Antibody Fv variants against a UPF0033 domain-containing protein

The starting design is an antibody Fv that sits on a largely helical face of a UPF0033 domain-containing protein from Gammaproteobacteria. All structures and binding effects described here are computed, and none has been measured.

Target: MTDDLQISCHLDTRGTRCPIPLLRAKQALKTMQPGELLEVLSTDPSAKGDFDAMLRHLPHEMVLHSQMAETPVVDRIVIRKGAE

Starting design: VH: QVQLQESGPGLVKPSQTLSLTCSFSGFSLTNELDLYGWIRQPSGKGLEWLAHINDEDSKYYNPSLKSRLTISKDTSKNQVSLKITSVTAADTAVYFCARHSLAKTALVSWGQGTLVTVSS VL: DIQMTQSTSSLSASVGDRVTITCRASQSISKYLNWYQQKPGKAVKLLIYWASKLQSGVPSRFSGSGSGTDYTLTISSLQQEDFATYFCQQSYSKYLTFGQGTKLEIK

Numbering is sequential along each chain, and binder residues are marked heavy or light. Heavy Glu32 and Leu33 lie against the target helix carrying Leu23, Lys26 and Lys30, and heavy Asp55 forms salt bridges with both lysines. Heavy Leu102 rests on target Met54, His57 and Leu58. Light Tyr32 covers target Ala53 and Arg56, while light Ser91 and Tyr92 make backbone hydrogen bonds to target His57 and Arg56, respectively.

1. Heavy Ala103→Ile enlarges a CDR-H3 residue that only grazes target Pro19 and Leu22. The predicted interface is better than that of the starting design, and the change is kept. Isoleucine packs against target Pro19, probably covering nonpolar surface that a methyl group can hardly reach.

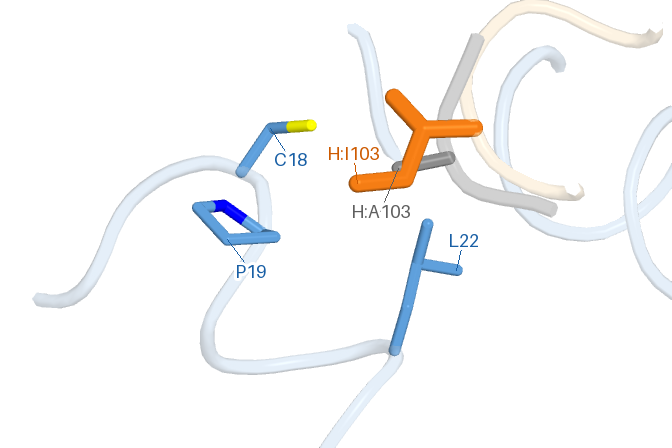
Heavy Ala103→Ile, with the old side chain in gray, the new one in orange, and target Cys18, Pro19 and Leu22 in blue. Here and below, any dashes link polar atoms that lie close in one sampled model; some don't hold up in repeat predictions, and the text doesn't count them.

2. Heavy Leu33→Val shortens a CDR-H1 side chain resting on target Leu22 and Leu23. Compared with the best design so far, it produces much looser predicted binding and is dropped. Valine retains only target Leu23, which suggests that leucine's length is needed to span both residues.

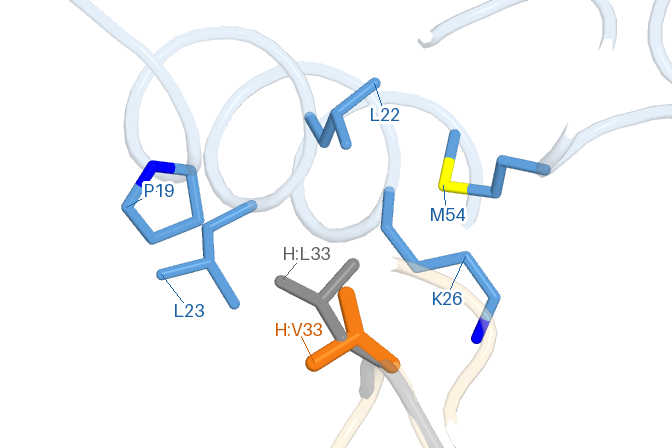
Heavy Leu33→Val with target Pro19, Leu22, Leu23, Lys26 and Met54.

3. Heavy Glu32→Leu replaces a CDR-H1 residue that lies along target Leu23, Lys26, Gln27 and Lys30 and forms a salt bridge with the last. The prediction classes it as affinity-enhancing, and it is carried forward. Leucine keeps that packing and the backbone hydrogen bond to target Lys26, though the salt bridge goes and heavy Leu102 loses its packing with target His57. A nonpolar side chain may suit target Leu23 and the lysines' hydrocarbon stems well enough to outweigh the lost charge pair.

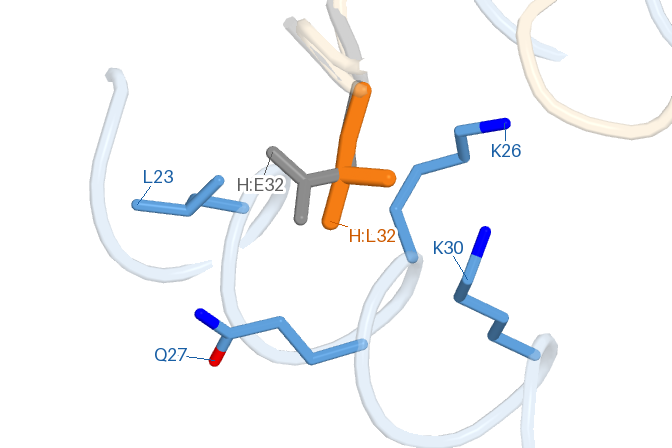
Heavy Glu32→Leu with target Leu23, Lys26, Gln27 and Lys30.

4. Heavy Asn54→Pro alters a CDR-H2 residue that brushes target Lys26, Leu58 and Pro59. It leaves a binder predicted to be about equally good and is not adopted. Proline only skims target His57 and Leu58. Light Lys94 gains packing with target Arg56, while some heavy-chain contacts lapse, including heavy Tyr60's hydrogen bond to target His57. The position seems too peripheral to matter much.

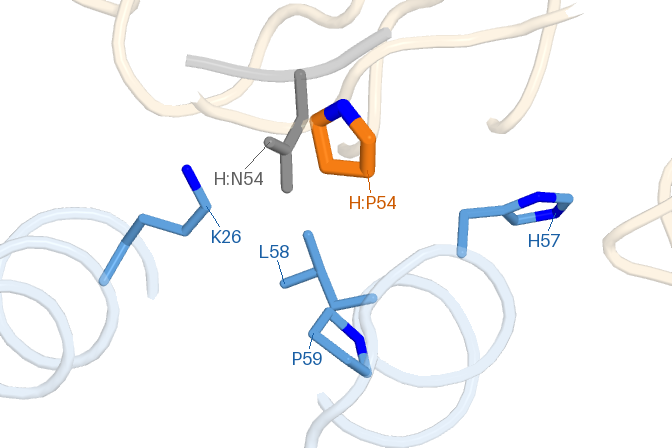
Heavy Asn54→Pro with target Lys26, His57, Leu58 and Pro59.

5. Heavy Glu56→Gln neutralizes a CDR-H2 residue that leans on target Lys30 and pairs with target Lys81. Carrying it, the binder is expected to attach about as firmly, so glutamate stays. Glutamine lies against target Lys30 and Glu84, and heavy Ser58 gains a hydrogen bond to the latter. These contacts may offset the loss of salt bridges here and between heavy Asp55 and target Lys30.

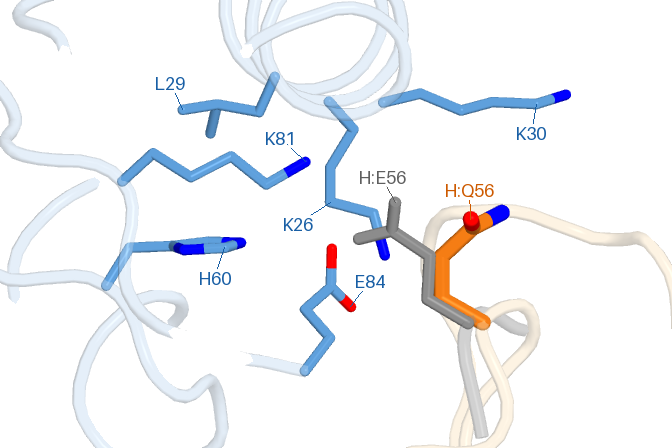
Heavy Glu56→Gln with target residues including Lys30, Lys81 and Glu84.

6. Heavy Glu56→Asp keeps the charge but shortens the side chain that reaches target Lys30 and Lys81. With this change, predicted recognition continues essentially unaltered, and glutamate again stays. Aspartate merely grazes target His60, while heavy Asn54 gains a hydrogen bond to target Lys26. Together with step 5, this suggests that the salt bridge to target Lys81 is dispensable.

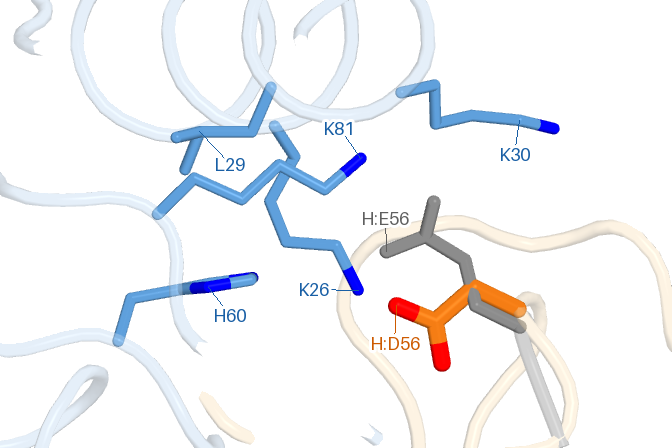
Heavy Glu56→Asp with target residues including Lys30, His60 and Lys81.

7. Heavy Asp57→His changes a CDR-H2 residue that has no lasting contact with the target. The modelled interface is about as good as that of the best design so far, which stands. Histidine finds no steady partner either, probably explaining the indifference, although heavy Ser58 comes away from target Pro59.

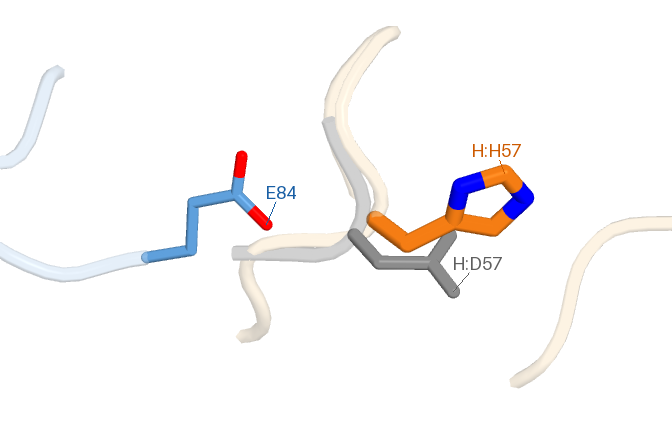
Heavy Asp57→His with target Glu84.

8. Light Lys94→Tyr replaces a CDR-L3 residue that hydrogen-bonds to the backbone of target Arg56 and Leu58. Predicted binding is far looser than for the best design so far, and lysine is retained. Tyrosine loses both bonds and only brushes target Arg56 and His57. A flexible, positively charged side chain probably suits these backbone carbonyls in a way the bulky ring cannot.

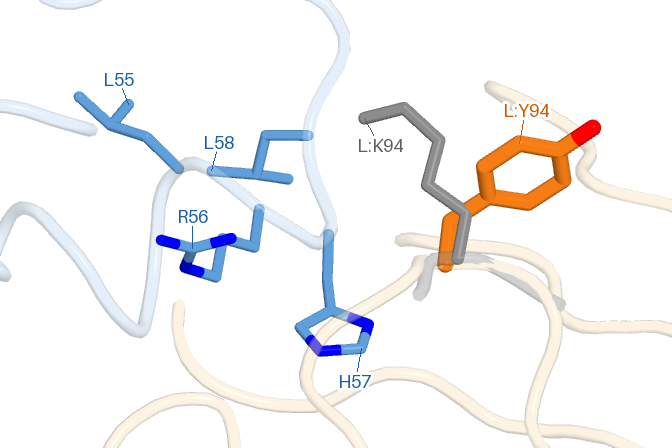
Light Lys94→Tyr with target Leu55, Arg56, His57 and Leu58.

9. Light Tyr32→Asn puts a small polar residue in CDR-L1, where the ring covers target Ala53 and Arg56. The change is computed to be affinity-reducing and is discarded. Asparagine scarcely reaches either residue. The lost packing is the likely cost, even though heavy Leu102 regains target His57.

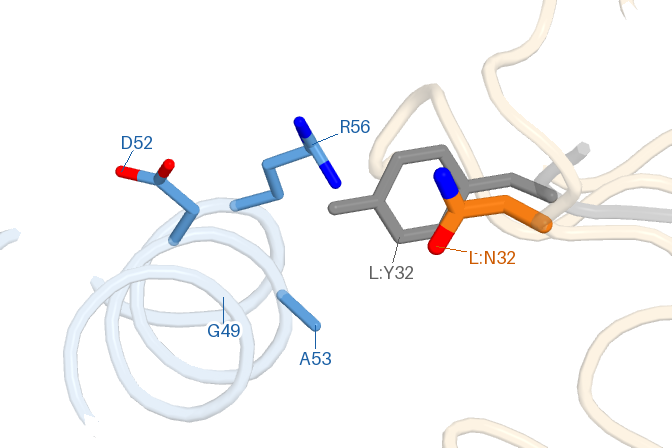
Light Tyr32→Asn with target Gly49, Asp52, Ala53 and Arg56.

10. Light Leu96→Tyr enlarges a CDR-L3 residue in faint contact with target His57. It leaves a binder predicted to be weaker and is set aside. Tyrosine does pack against target His57, while heavy Tyr60 loses its hydrogen bond to that residue's backbone. That bond also disappears without penalty in steps 4 to 6, so the contacts do not explain the result.

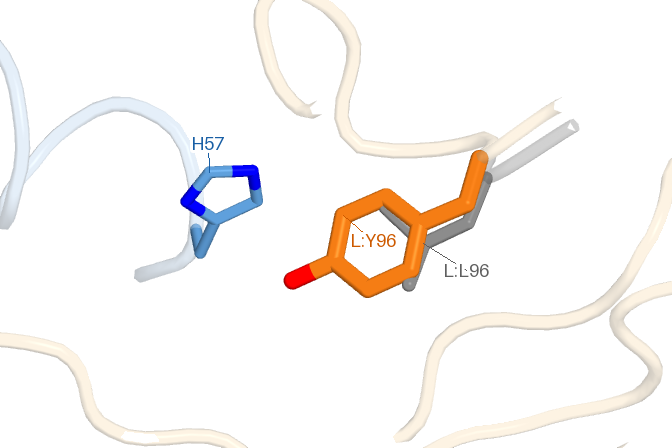
Light Leu96→Tyr with target His57.

11. Light Tyr32→Phe removes the hydroxyl from the ring lying over target Ala53 and Arg56. The binder is expected to attach with about equal firmness, and tyrosine stays. Phenylalanine preserves both contacts. Set beside step 9, this points to the ring as the useful part of the residue.

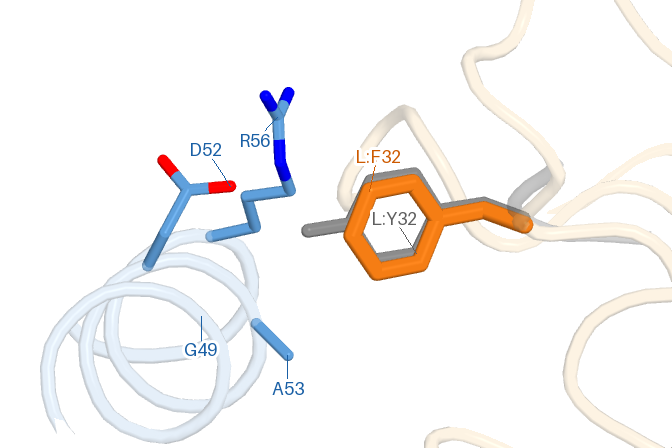
Light Tyr32→Phe with target Gly49, Asp52, Ala53 and Arg56.

12. Heavy Asn54→Ser shrinks the CDR-H2 residue at the fringe of target Lys26, Leu58 and Pro59. Should it be made, recognition is predicted to remain much the same, so it is not taken up. Serine makes no steady contact, and heavy Ile103 slips off target Pro19. As with proline, little seems to depend on this side chain.

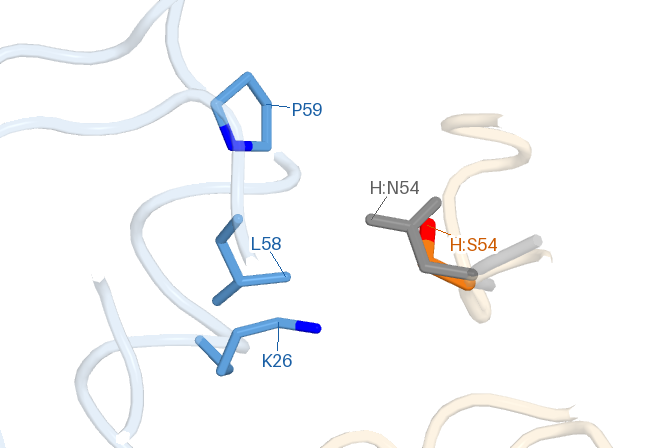
Heavy Asn54→Ser with target Lys26, Leu58 and Pro59.

13. Heavy Leu102→Met substitutes a longer, unbranched side chain for the CDR-H3 leucine on target Met54 and Leu58. The predicted interface is far worse than that of the best design so far, and leucine stays. Methionine keeps both contacts, but others shift. Heavy Ile103 and Ser58 leave target Pro19 and Pro59, while heavy Leu33, Leu35 and Glu56 gain contacts. Leucine's branched shape may fit better, but the contacts alone do not account for so large a drop.

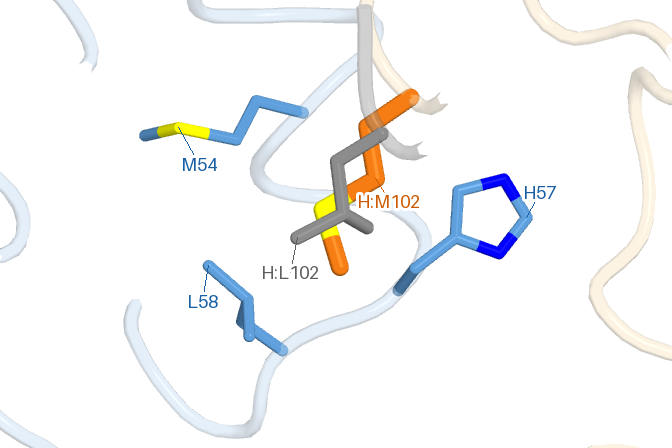
Heavy Leu102→Met with target Met54, His57 and Leu58.

14. Heavy Tyr60→Phe takes the hydroxyl from a CDR-H2 residue that packs against target His57 and Leu58 and hydrogen-bonds to their backbone. It produces predicted binding roughly equivalent to that of the best design so far and is not kept. Phenylalanine holds the packing without the bonds, which suggests that they add little net benefit.

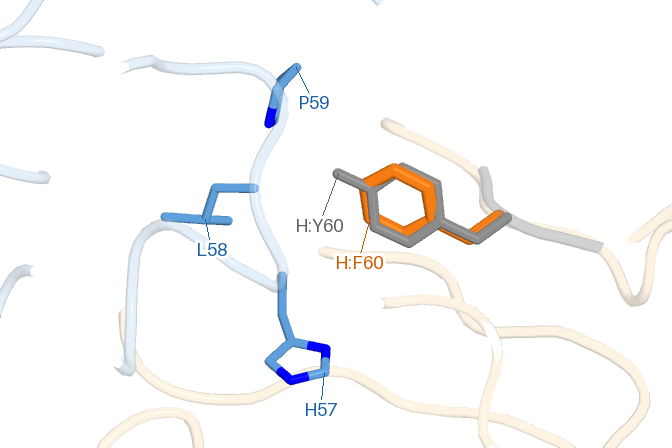
Heavy Tyr60→Phe with target His57, Leu58 and Pro59.

15. Heavy Leu32→Arg puts a charged residue where leucine lies along target Leu23, Lys26, Gln27 and Lys30. The prediction classes it as strongly affinity-reducing, and leucine is retained. Arginine adds a hydrogen bond to target Gln27 but stops packing against target Leu23 and Lys30, and its positive charge sits near that lysine. Losses elsewhere include heavy Asp55's salt bridge to the same lysine. Repulsion and poorer nonpolar contact probably both contribute.

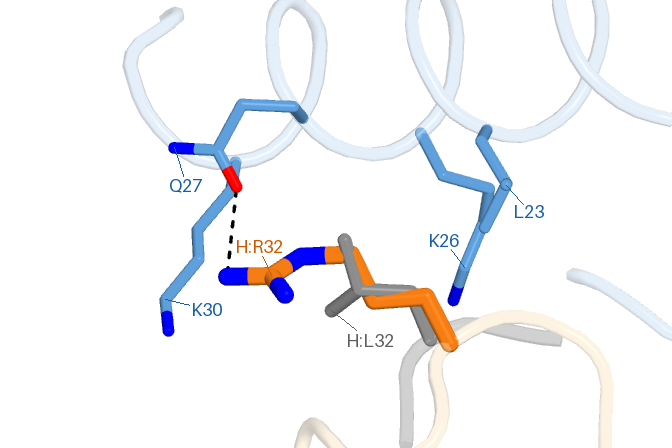
Heavy Leu32→Arg with target Leu23, Lys26, Gln27 and Lys30.

16. Heavy His100→Phe exchanges one ring for another at a CDR-H3 position resting against target His57. It leaves a binder predicted to be stronger and is kept. Phenylalanine maintains the contact, and heavy Thr105 now also packs against target His57. The larger, less polar ring may enclose that histidine more snugly and be easier to bury.

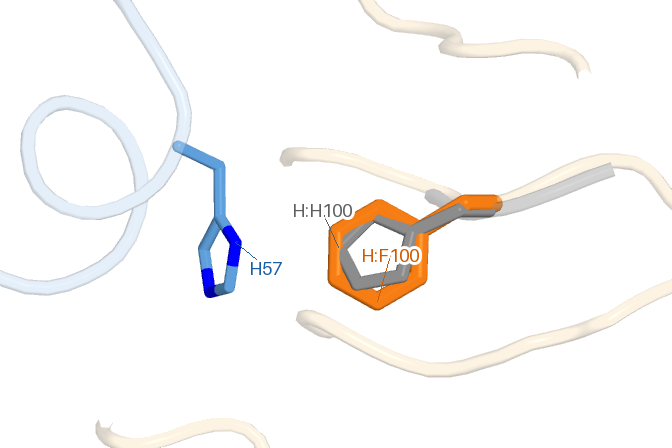
Heavy His100→Phe with target His57.

The best design overall carries heavy Glu32→Leu/His100→Phe/Ala103→Ile. It is predicted to bind far better than the starting design, and its interface is modelled with confidence.

Final design: VH: QVQLQESGPGLVKPSQTLSLTCSFSGFSLTNLLDLYGWIRQPSGKGLEWLAHINDEDSKYYNPSLKSRLTISKDTSKNQVSLKITSVTAADTAVYFCARFSLIKTALVSWGQGTLVTVSS VL: DIQMTQSTSSLSASVGDRVTITCRASQSISKYLNWYQQKPGKAVKLLIYWASKLQSGVPSRFSGSGSGTDYTLTISSLQQEDFATYFCQQSYSKYLTFGQGTKLEIK

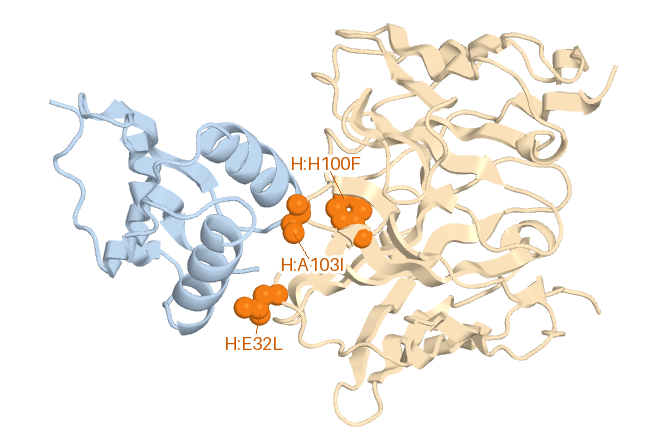
The final complex, with the target in pale blue, the binder in pale orange and the side chains that differ from the start as orange spheres.

Against this target, the predictions favor well-fitted nonpolar side chains on two patches. On the first, from target Pro19 to Lys30, they prefer leucine at heavy 32 and 33 and isoleucine at heavy 103. Heavy Asp55 pairs with the target lysines there, though its contribution is untested.

On the second, from target Ala53 to Leu58, they favor phenylalanine at heavy 100, leucine at heavy 102, and an aromatic ring, with or without a hydroxyl, at heavy 60 and light 32. They also prefer lysine to tyrosine at light 94, although its bonds to the target backbone do not appear in every model.

Heavy 54, 56 and 57 tolerate the changes tried but gain nothing from them. The predictions argue against a positive charge at heavy 32 beside target Lys30, smaller side chains at heavy 33 or light 32, methionine at heavy 102, and tyrosine at light 94 or 96.